# Design review: a minibinder against a phage head-tail adapter protein

The target is a phage head-tail adapter protein, or possibly one domain of it. The binding site is a set of strands bearing hydrophobic and aromatic side chains, bordered by loops that carry several arginines.

Target sequence: MRYKLFYLETEVPTGQKDQLGNDIMKKVLSATAYAGRFTEWTAEDVNLYGRDLTSSTRKMLCNRITPKQAKDAVRVKIDGKYYQIKSVKDLGRWRLLILNGYRL

Starting minibinder, 78 residues: GPPASPEEVEEIIRFLRKVVRVHRRDHPELSPATVAAMRRVVRDATRQLRGGLTEDQAEDVLEAAIDSINDLLRAALQ

Backbone model:
Amino acid sequence: MRYKLFYLETEVPTGQKDQLGNDIMKKVLSATAYAGRFTEWTAEDVNLYGRDLTSSTRKMLCNRITPKQAKDAVRVKIDGKYYQIKSVKDLGRWRLLILNGYRL
Amino acid sequence: GPPASPEEVEEIIRFLRKVVRVHRRDHPELSPATVAAMRRVVRDATRQLRGGLTEDQAEDVLEAAIDSINDLLRAALQ
Repeated sequence: MRYKLFYLETEVPTGQKDQLGNDIMKKVLSATAYAGRFTEWTAEDVNLYGRDLTSSTRKMLCNRITPKQAKDAVRVKIDGKYYQIKSVKDLGRWRLLILNGYRL
Repeated sequence: GPPASPEEVEEIIRFLRKVVRVHRRDHPELSPATVAAMRRVVRDATRQLRGGLTEDQAEDVLEAAIDSINDLLRAALQ
């Protein structure tokens, strides 16, 4: 099944600062679950982005992640396991999440 | 837009049923009334999906169902 339920992990400030005056961050898992739709890298994508990226990642679409959440997103949790978000692309209606290490 | 294929429609329905099952497993404290409400959301979505939707409309129905189930979960976990 190409649809998966996932939770989004984002970074948020703790309210404390480090020695340089930078916010100390913590990771927070969403209470909201999202539907993710996995899509395949096409042959054209492989030619454009290379085999290293396309063989080590998976594409997942979601339309309920806000721009703020996309900016702060670090990992997704799928079936109890965490997967790193390499990047998020805003496609207008959809956010495209590029995930490291997920295998269907 | 292009019509949703029967195969895509049934895949979405199976997914929505799984969503309820996963939430029930992960939140055993959910009342029977809350689970019944989630199942009603899936039943209503199923009726819509089998009504001859485009791919975009089917995705809208899927997302609205997920939103409704999340609302029910959030209310139950307050």

All structures and binding effects described here come from computation, and none has been measured.

The starting binder meets the target with helices 1 and 3. On helix 1, F15, V19 and V22 gather around target L5. On helix 3, L62 rests against target Y3, while D56, E59, D60 and D67 face a basic region formed by target R37, R64 and R93.

Residues belong to the binder unless marked as the target's. Each mutant is compared with the parent sequence, meaning the best design at that point.

## The hydrophobic patch around target Y3

The mutant L62->F underperforms the starting design in silico. Leucine at this helix 3 position lies against target Y3, and phenylalanine keeps that contact while also reaching target A35. Elsewhere, E63 gains a hydrogen bond to target N63, I66 meets target A35, and L73 meets target T32. These added contacts do not explain the setback, though the rigid ring may fit the space less comfortably. L62 stays.

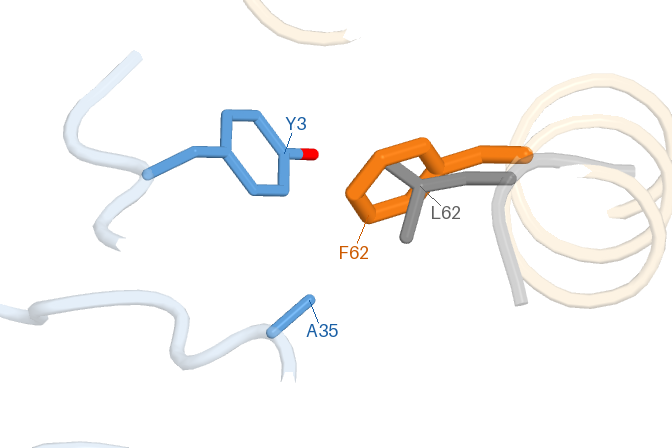
L62->F beside target Y3 and A35, with the old side chain in gray, the new one in orange and target residues in blue. The close-ups each come from a single predicted structure, whose polar contacts are dashed; the text follows the consensus of the predictions, so the two can differ.

F15->D, on helix 1, is predicted to be severely damaging. The phenylalanine lies across target Y3, K4, L5 and A35, and with aspartate in its place the binder has no reliably modelled position on the target. A short, charged side chain probably cannot cover this largely nonpolar surface, and burying it would carry a cost in lost hydration. The parent sequence keeps F15.

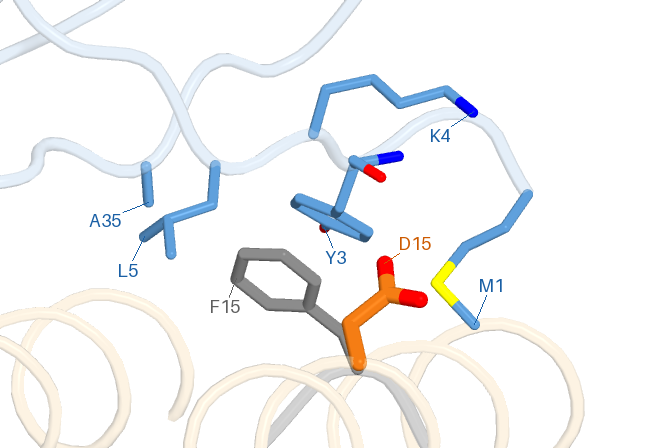
F15->D, with the mutant laid onto the earlier design's pose, beside target M1, Y3, K4, L5 and A35.

## Helix 3 opposite target R64

With D67->Y, the binder underperforms in silico. The aspartate sits against target R64 and forms a salt bridge with it, whereas tyrosine finds no lasting partner. The likely cost is a charge pair given up for nothing in return, and the substitution is dropped.

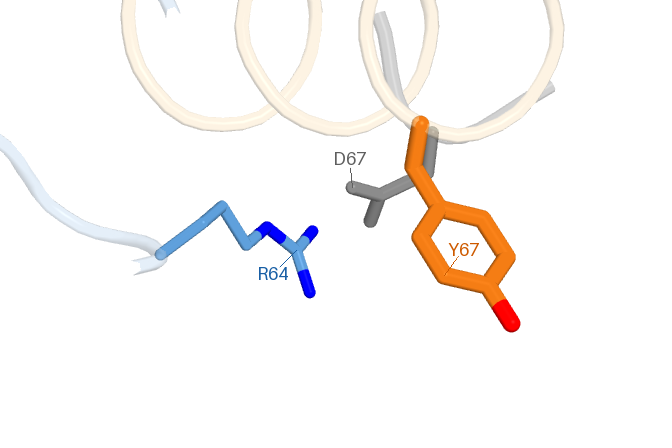
D67->Y shown with target R64.

R74->D outperforms the parent sequence in silico by a wide margin. The arginine only grazes target T32, while the aspartate forms a salt bridge with target R64. Reversing the charge plausibly turns repulsion near a basic loop into attraction.

The binder also settles into a different pose, which changes the contacts of helix 1. R25 and D26 gain hydrogen bonds to target Y7, and K18 leaves the like charge of target K4 to pair with target D79. E11 and I12 come away from target Y3. The predicted benefit may therefore owe something to the whole rearrangement as well as to the new bridge. D74 is carried forward in the new parent sequence.

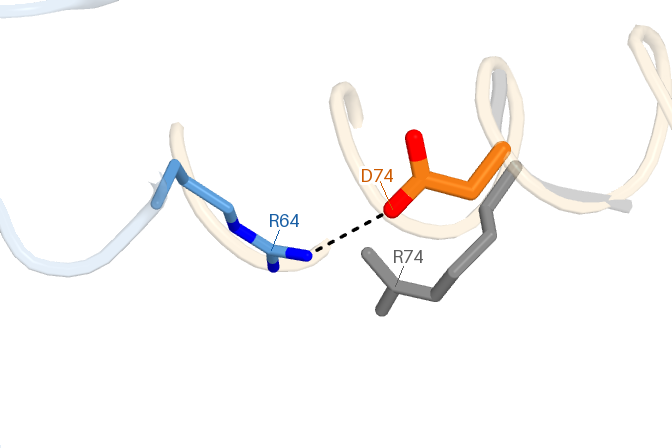
R74->D beside target R64, with the old binder laid onto the new pose.

## Contacts with target Y7, Y3 and T32

D26->I, on helix 1, is predicted to be strongly damaging. Aspartate both touches target Y7 and hydrogen-bonds to it, but isoleucine can offer only nonpolar contact. The pose moves, returning E11 and I12 to target Y3. R25 loses its bond to target Y7, and N70 and D74 lose their contacts with target R64. This suggests that a polar partner for the tyrosine helps hold the binder in register, and D26 is retained.

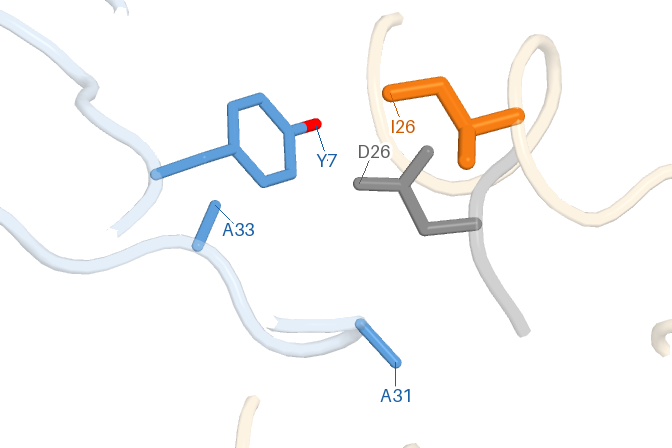
D26->I shown with target Y7, A31 and A33.

The L62->M mutant underperforms heavily in silico. Methionine still meets target Y3, as leucine does, but the binder shifts: E11 and I12 move onto that tyrosine, while R25 and D26 part from target Y7. Since both phenylalanine and methionine fall short here, hydrophobicity alone seems insufficient. The compact, branched shape of leucine may be what fits, and it remains in place.

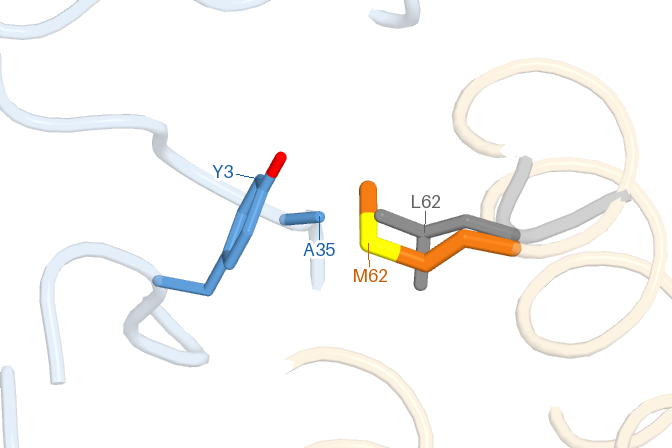
L62->M beside target Y3 and A35, with the old binder laid onto the new pose.

For F15->N, the predicted effect is highly damaging. The parent's ring covers target Y3, K4 and L5, while the asparagine mutant cannot be placed on the target with any certainty. Asparagine is neutral, so charge alone is unlikely to explain the earlier aspartate result. Loss of a large hydrophobic surface fits both cases. F15 is kept.

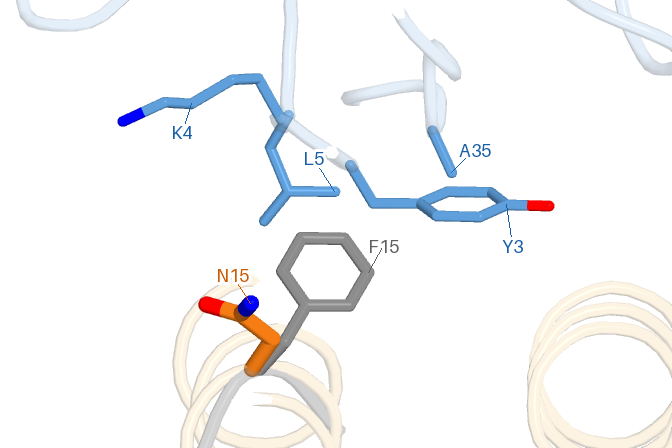
F15->N, with the mutant laid onto the earlier design's pose, beside target Y3, K4, L5 and A35.

L73->Y, on helix 3, markedly underperforms the parent sequence in silico. Leucine only brushes target T32, and tyrosine makes similarly faint contact with target A31 and T32. These local contacts do little to explain so large an effect. Further away, I12 gains contact with target Y3, while R25 loses its hydrogen bond to target Y7 and D26 no longer rests against that ring. The larger side chain may disturb the seating of helix 1, and it is not adopted.

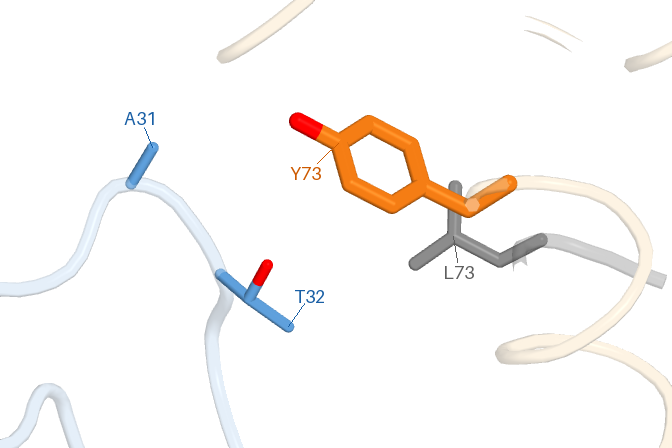
L73->Y shown with target A31 and T32.

## Helix 3 along the target loops

E63->H is predicted to be tolerated, with essentially no change. In the parent sequence, the glutamate forms a salt bridge with target R93 and leans on target W94. Histidine keeps the tryptophan contact without the bridge, which suggests that this charge pair is dispensable. With no gain from the exchange, E63 stays.

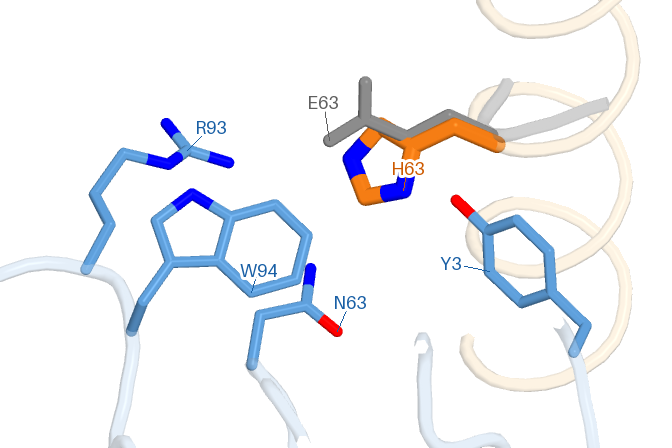
E63->H shown with target Y3, N63, R93 and W94.

At the same position, E63->Y is predicted to be very damaging. Tyrosine gives up both target R93 and W94 and lies against target N63 instead. The binder moves, separating R25 from target Y7 and N70 from target R64, and bringing K18 back near the positive charge of target K4. Histidine loses the salt bridge without penalty, so the likelier causes are tyrosine's bulk and the lost tryptophan contact. The parent sequence is unchanged.

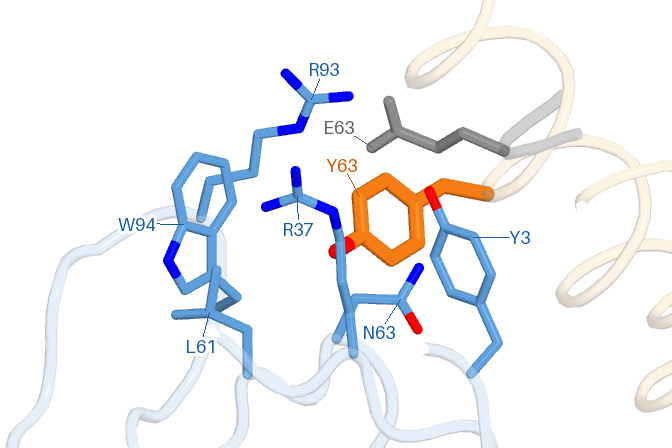
E63->Y shown with target Y3, R37, L61, N63, R93 and W94.

D74->E underperforms sharply in silico. Where aspartate pairs with target R64, glutamate rests on target T32. In the altered pose, E11 engages target R2, and both R25 and D26 lose hold of target Y7. The charge is the same and the side chain is only one methylene longer, so this position appears to need a particular reach as well as a negative charge. D74 remains.

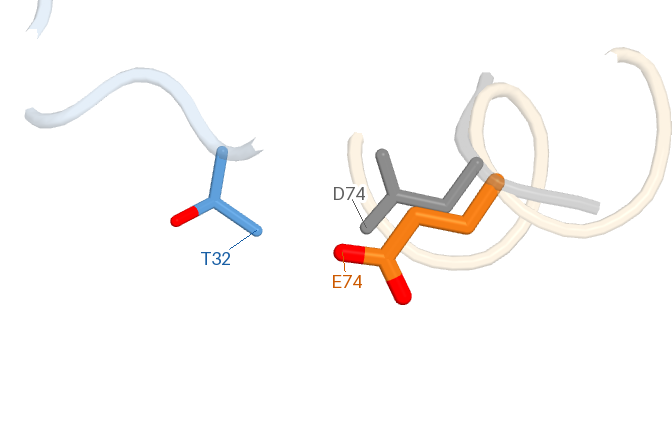
D74->E beside target T32, with the old binder laid onto the new pose.

The substitution N70->Y is predicted to be advantageous. Asparagine contacts only target R64. Tyrosine keeps that contact, extends over target A33 and Y34, and hydrogen-bonds to the backbone of target A33 and A35. The ring plausibly fills space between the arginine and the neighboring strand that asparagine leaves open. Y70 joins D74 in the parent sequence.

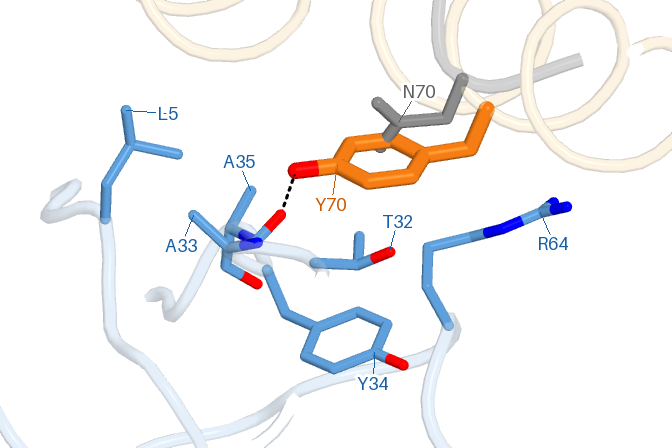
N70->Y shown with target L5, T32, A33, Y34, A35 and R64.

## Side chains on helices 1 and 2

V22->A performs on a par with the parent sequence in silico. Valine on helix 1 sits against target L5, whereas alanine just skims target L5 and A33. Close contact here seems to matter little, perhaps because F15 and V19 also cover that leucine. V22 is left as it is.

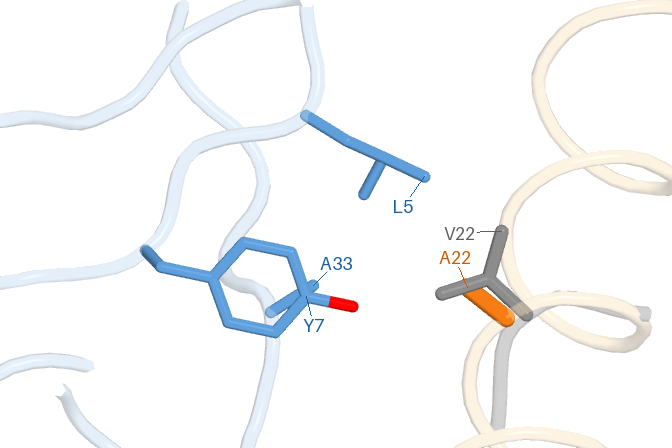
V22->A shown with target L5, Y7 and A33.

The charge reversal R39->E is predicted to be neutral. Neither side chain at this helix 2 position makes sustained contact with the target. Elsewhere, I12 meets target M1, I66 meets target Y3, and F15 slips off target A35, with no evident net effect. Set beside R74->D, this suggests that added negative charge needs a suitably placed partner to help. The substitution is not carried forward.

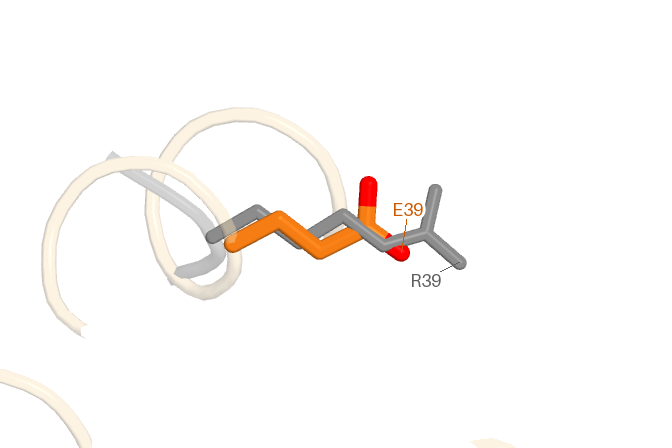
R39->E, with no target residue close enough to be drawn.

R25->Q, on helix 1, is tolerated in silico and leaves the design about level. Arginine hydrogen-bonds to target Y7, while glutamine has no persistent contact. I12 and I66 again pick up target M1 and Y3, respectively. Several damaging mutants lose this same hydrogen bond, yet removing it directly costs little, at least with Y70 present. Its loss in those mutants may be a symptom of altered seating more than a cause. R25 stays.

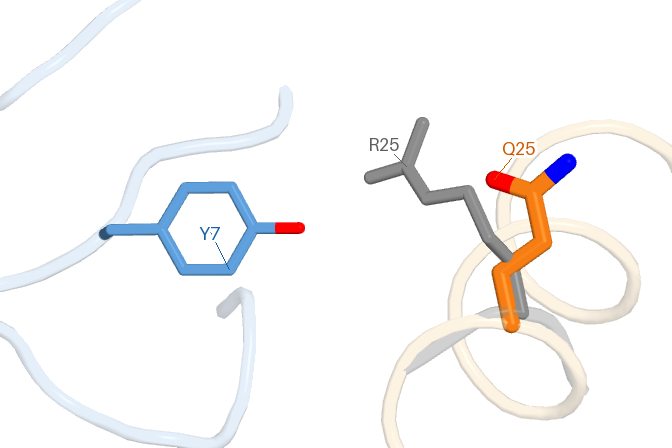
R25->Q shown with target Y7.

## Helix 3 beside target Y34 and R64

Y70->F is predicted to be tolerated, roughly matching the parent sequence. Phenylalanine preserves the contacts with target A33, Y34 and R64, but has no hydroxyl to bond to the target backbone. I66 also gains contact with target Y3. The advantage over asparagine therefore probably comes mainly from the aromatic ring. Y70 is retained.

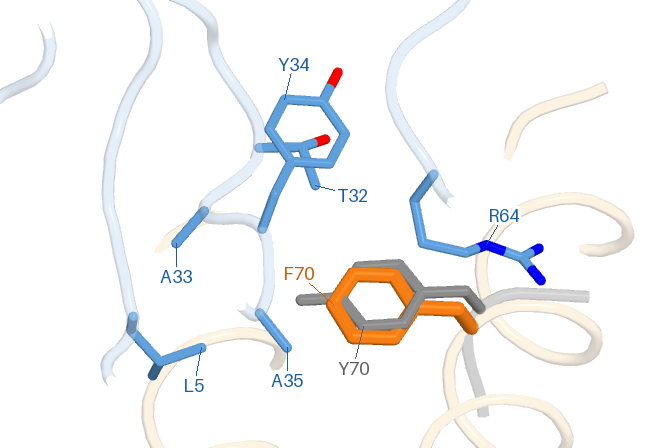
Y70->F shown with target L5, T32, A33, Y34, A35 and R64.

D67->Y, now made in the parent sequence carrying Y70 and D74, underperforms in silico. Here the aspartate hydrogen-bonds to target N63 and forms salt bridges with target R64 and R93. Tyrosine does find partners this time: it lies against target N63, hydrogen-bonds to target N63 and R93, and makes a backbone hydrogen bond with target R64. H23 gains target A33 and I66 gains target Y3, while F15 loses target A35. Tyrosine falls short in both backgrounds, which suggests that neutral contacts do not replace a negative charge beside these arginines. D67 is kept.

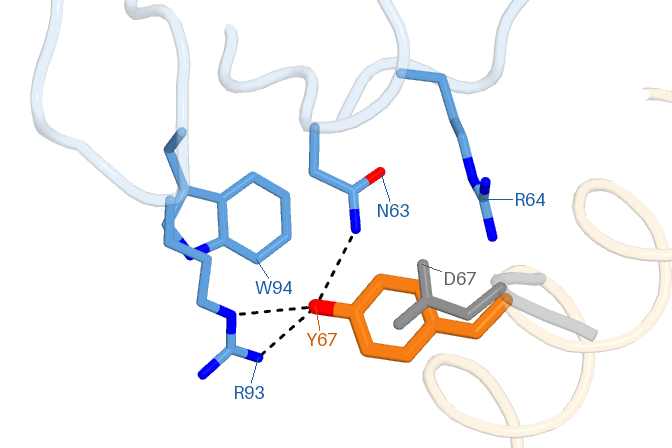
D67->Y shown with target N63, R64, R93 and W94.

## The interface as a whole

The best design is N70->Y + R74->D. It far outperforms the starting design in silico, and its interface is predicted with confidence.

Final sequence: GPPASPEEVEEIIRFLRKVVRVHRRDHPELSPATVAAMRRVVRDATRQLRGGLTEDQAEDVLEAAIDSIYDLLDAALQ

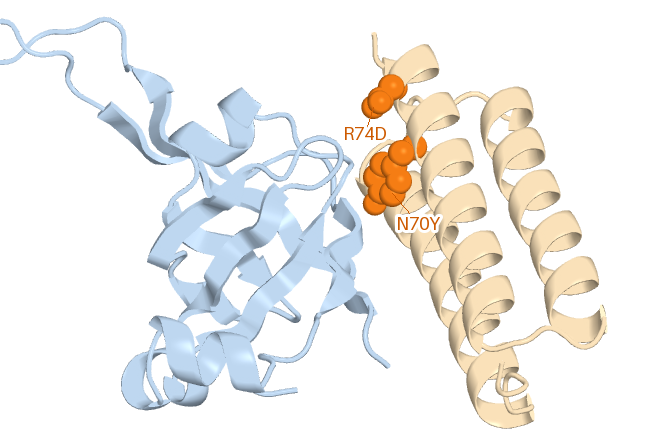
The whole final complex, with the target in pale blue, the binder in pale orange and the side chains from N70->Y + R74->D as orange spheres.

The predictions favor a binder that covers the target's strands with well-fitted hydrophobic side chains. That means phenylalanine at binder position 15 over target Y3, K4 and L5, and leucine at 62 against target Y3. Position 70 does best with an aromatic ring, either tyrosine or phenylalanine, against target A33, Y34 and R64.

Around that center, they favor precisely placed aspartates: D74 for target R64, D67 for target R64 and R93, and D26 as a hydrogen-bond partner for target Y7. Binder position 63 accepts glutamate or histidine, both of which stay against target W94. Positions 22, 25 and 39 each tolerate the one substitution examined and appear to offer some freedom.

The predictions argue against small polar residues at binder position 15, phenylalanine or methionine at 62, isoleucine at 26, and tyrosine at 63, 67 or 73. At 74, both arginine and glutamate fare far worse than aspartate. Conservative substitutions deserve as much scrutiny as drastic ones, since a small change on helix 3 can shift the modelled pose and pull helix 1 away from target Y7.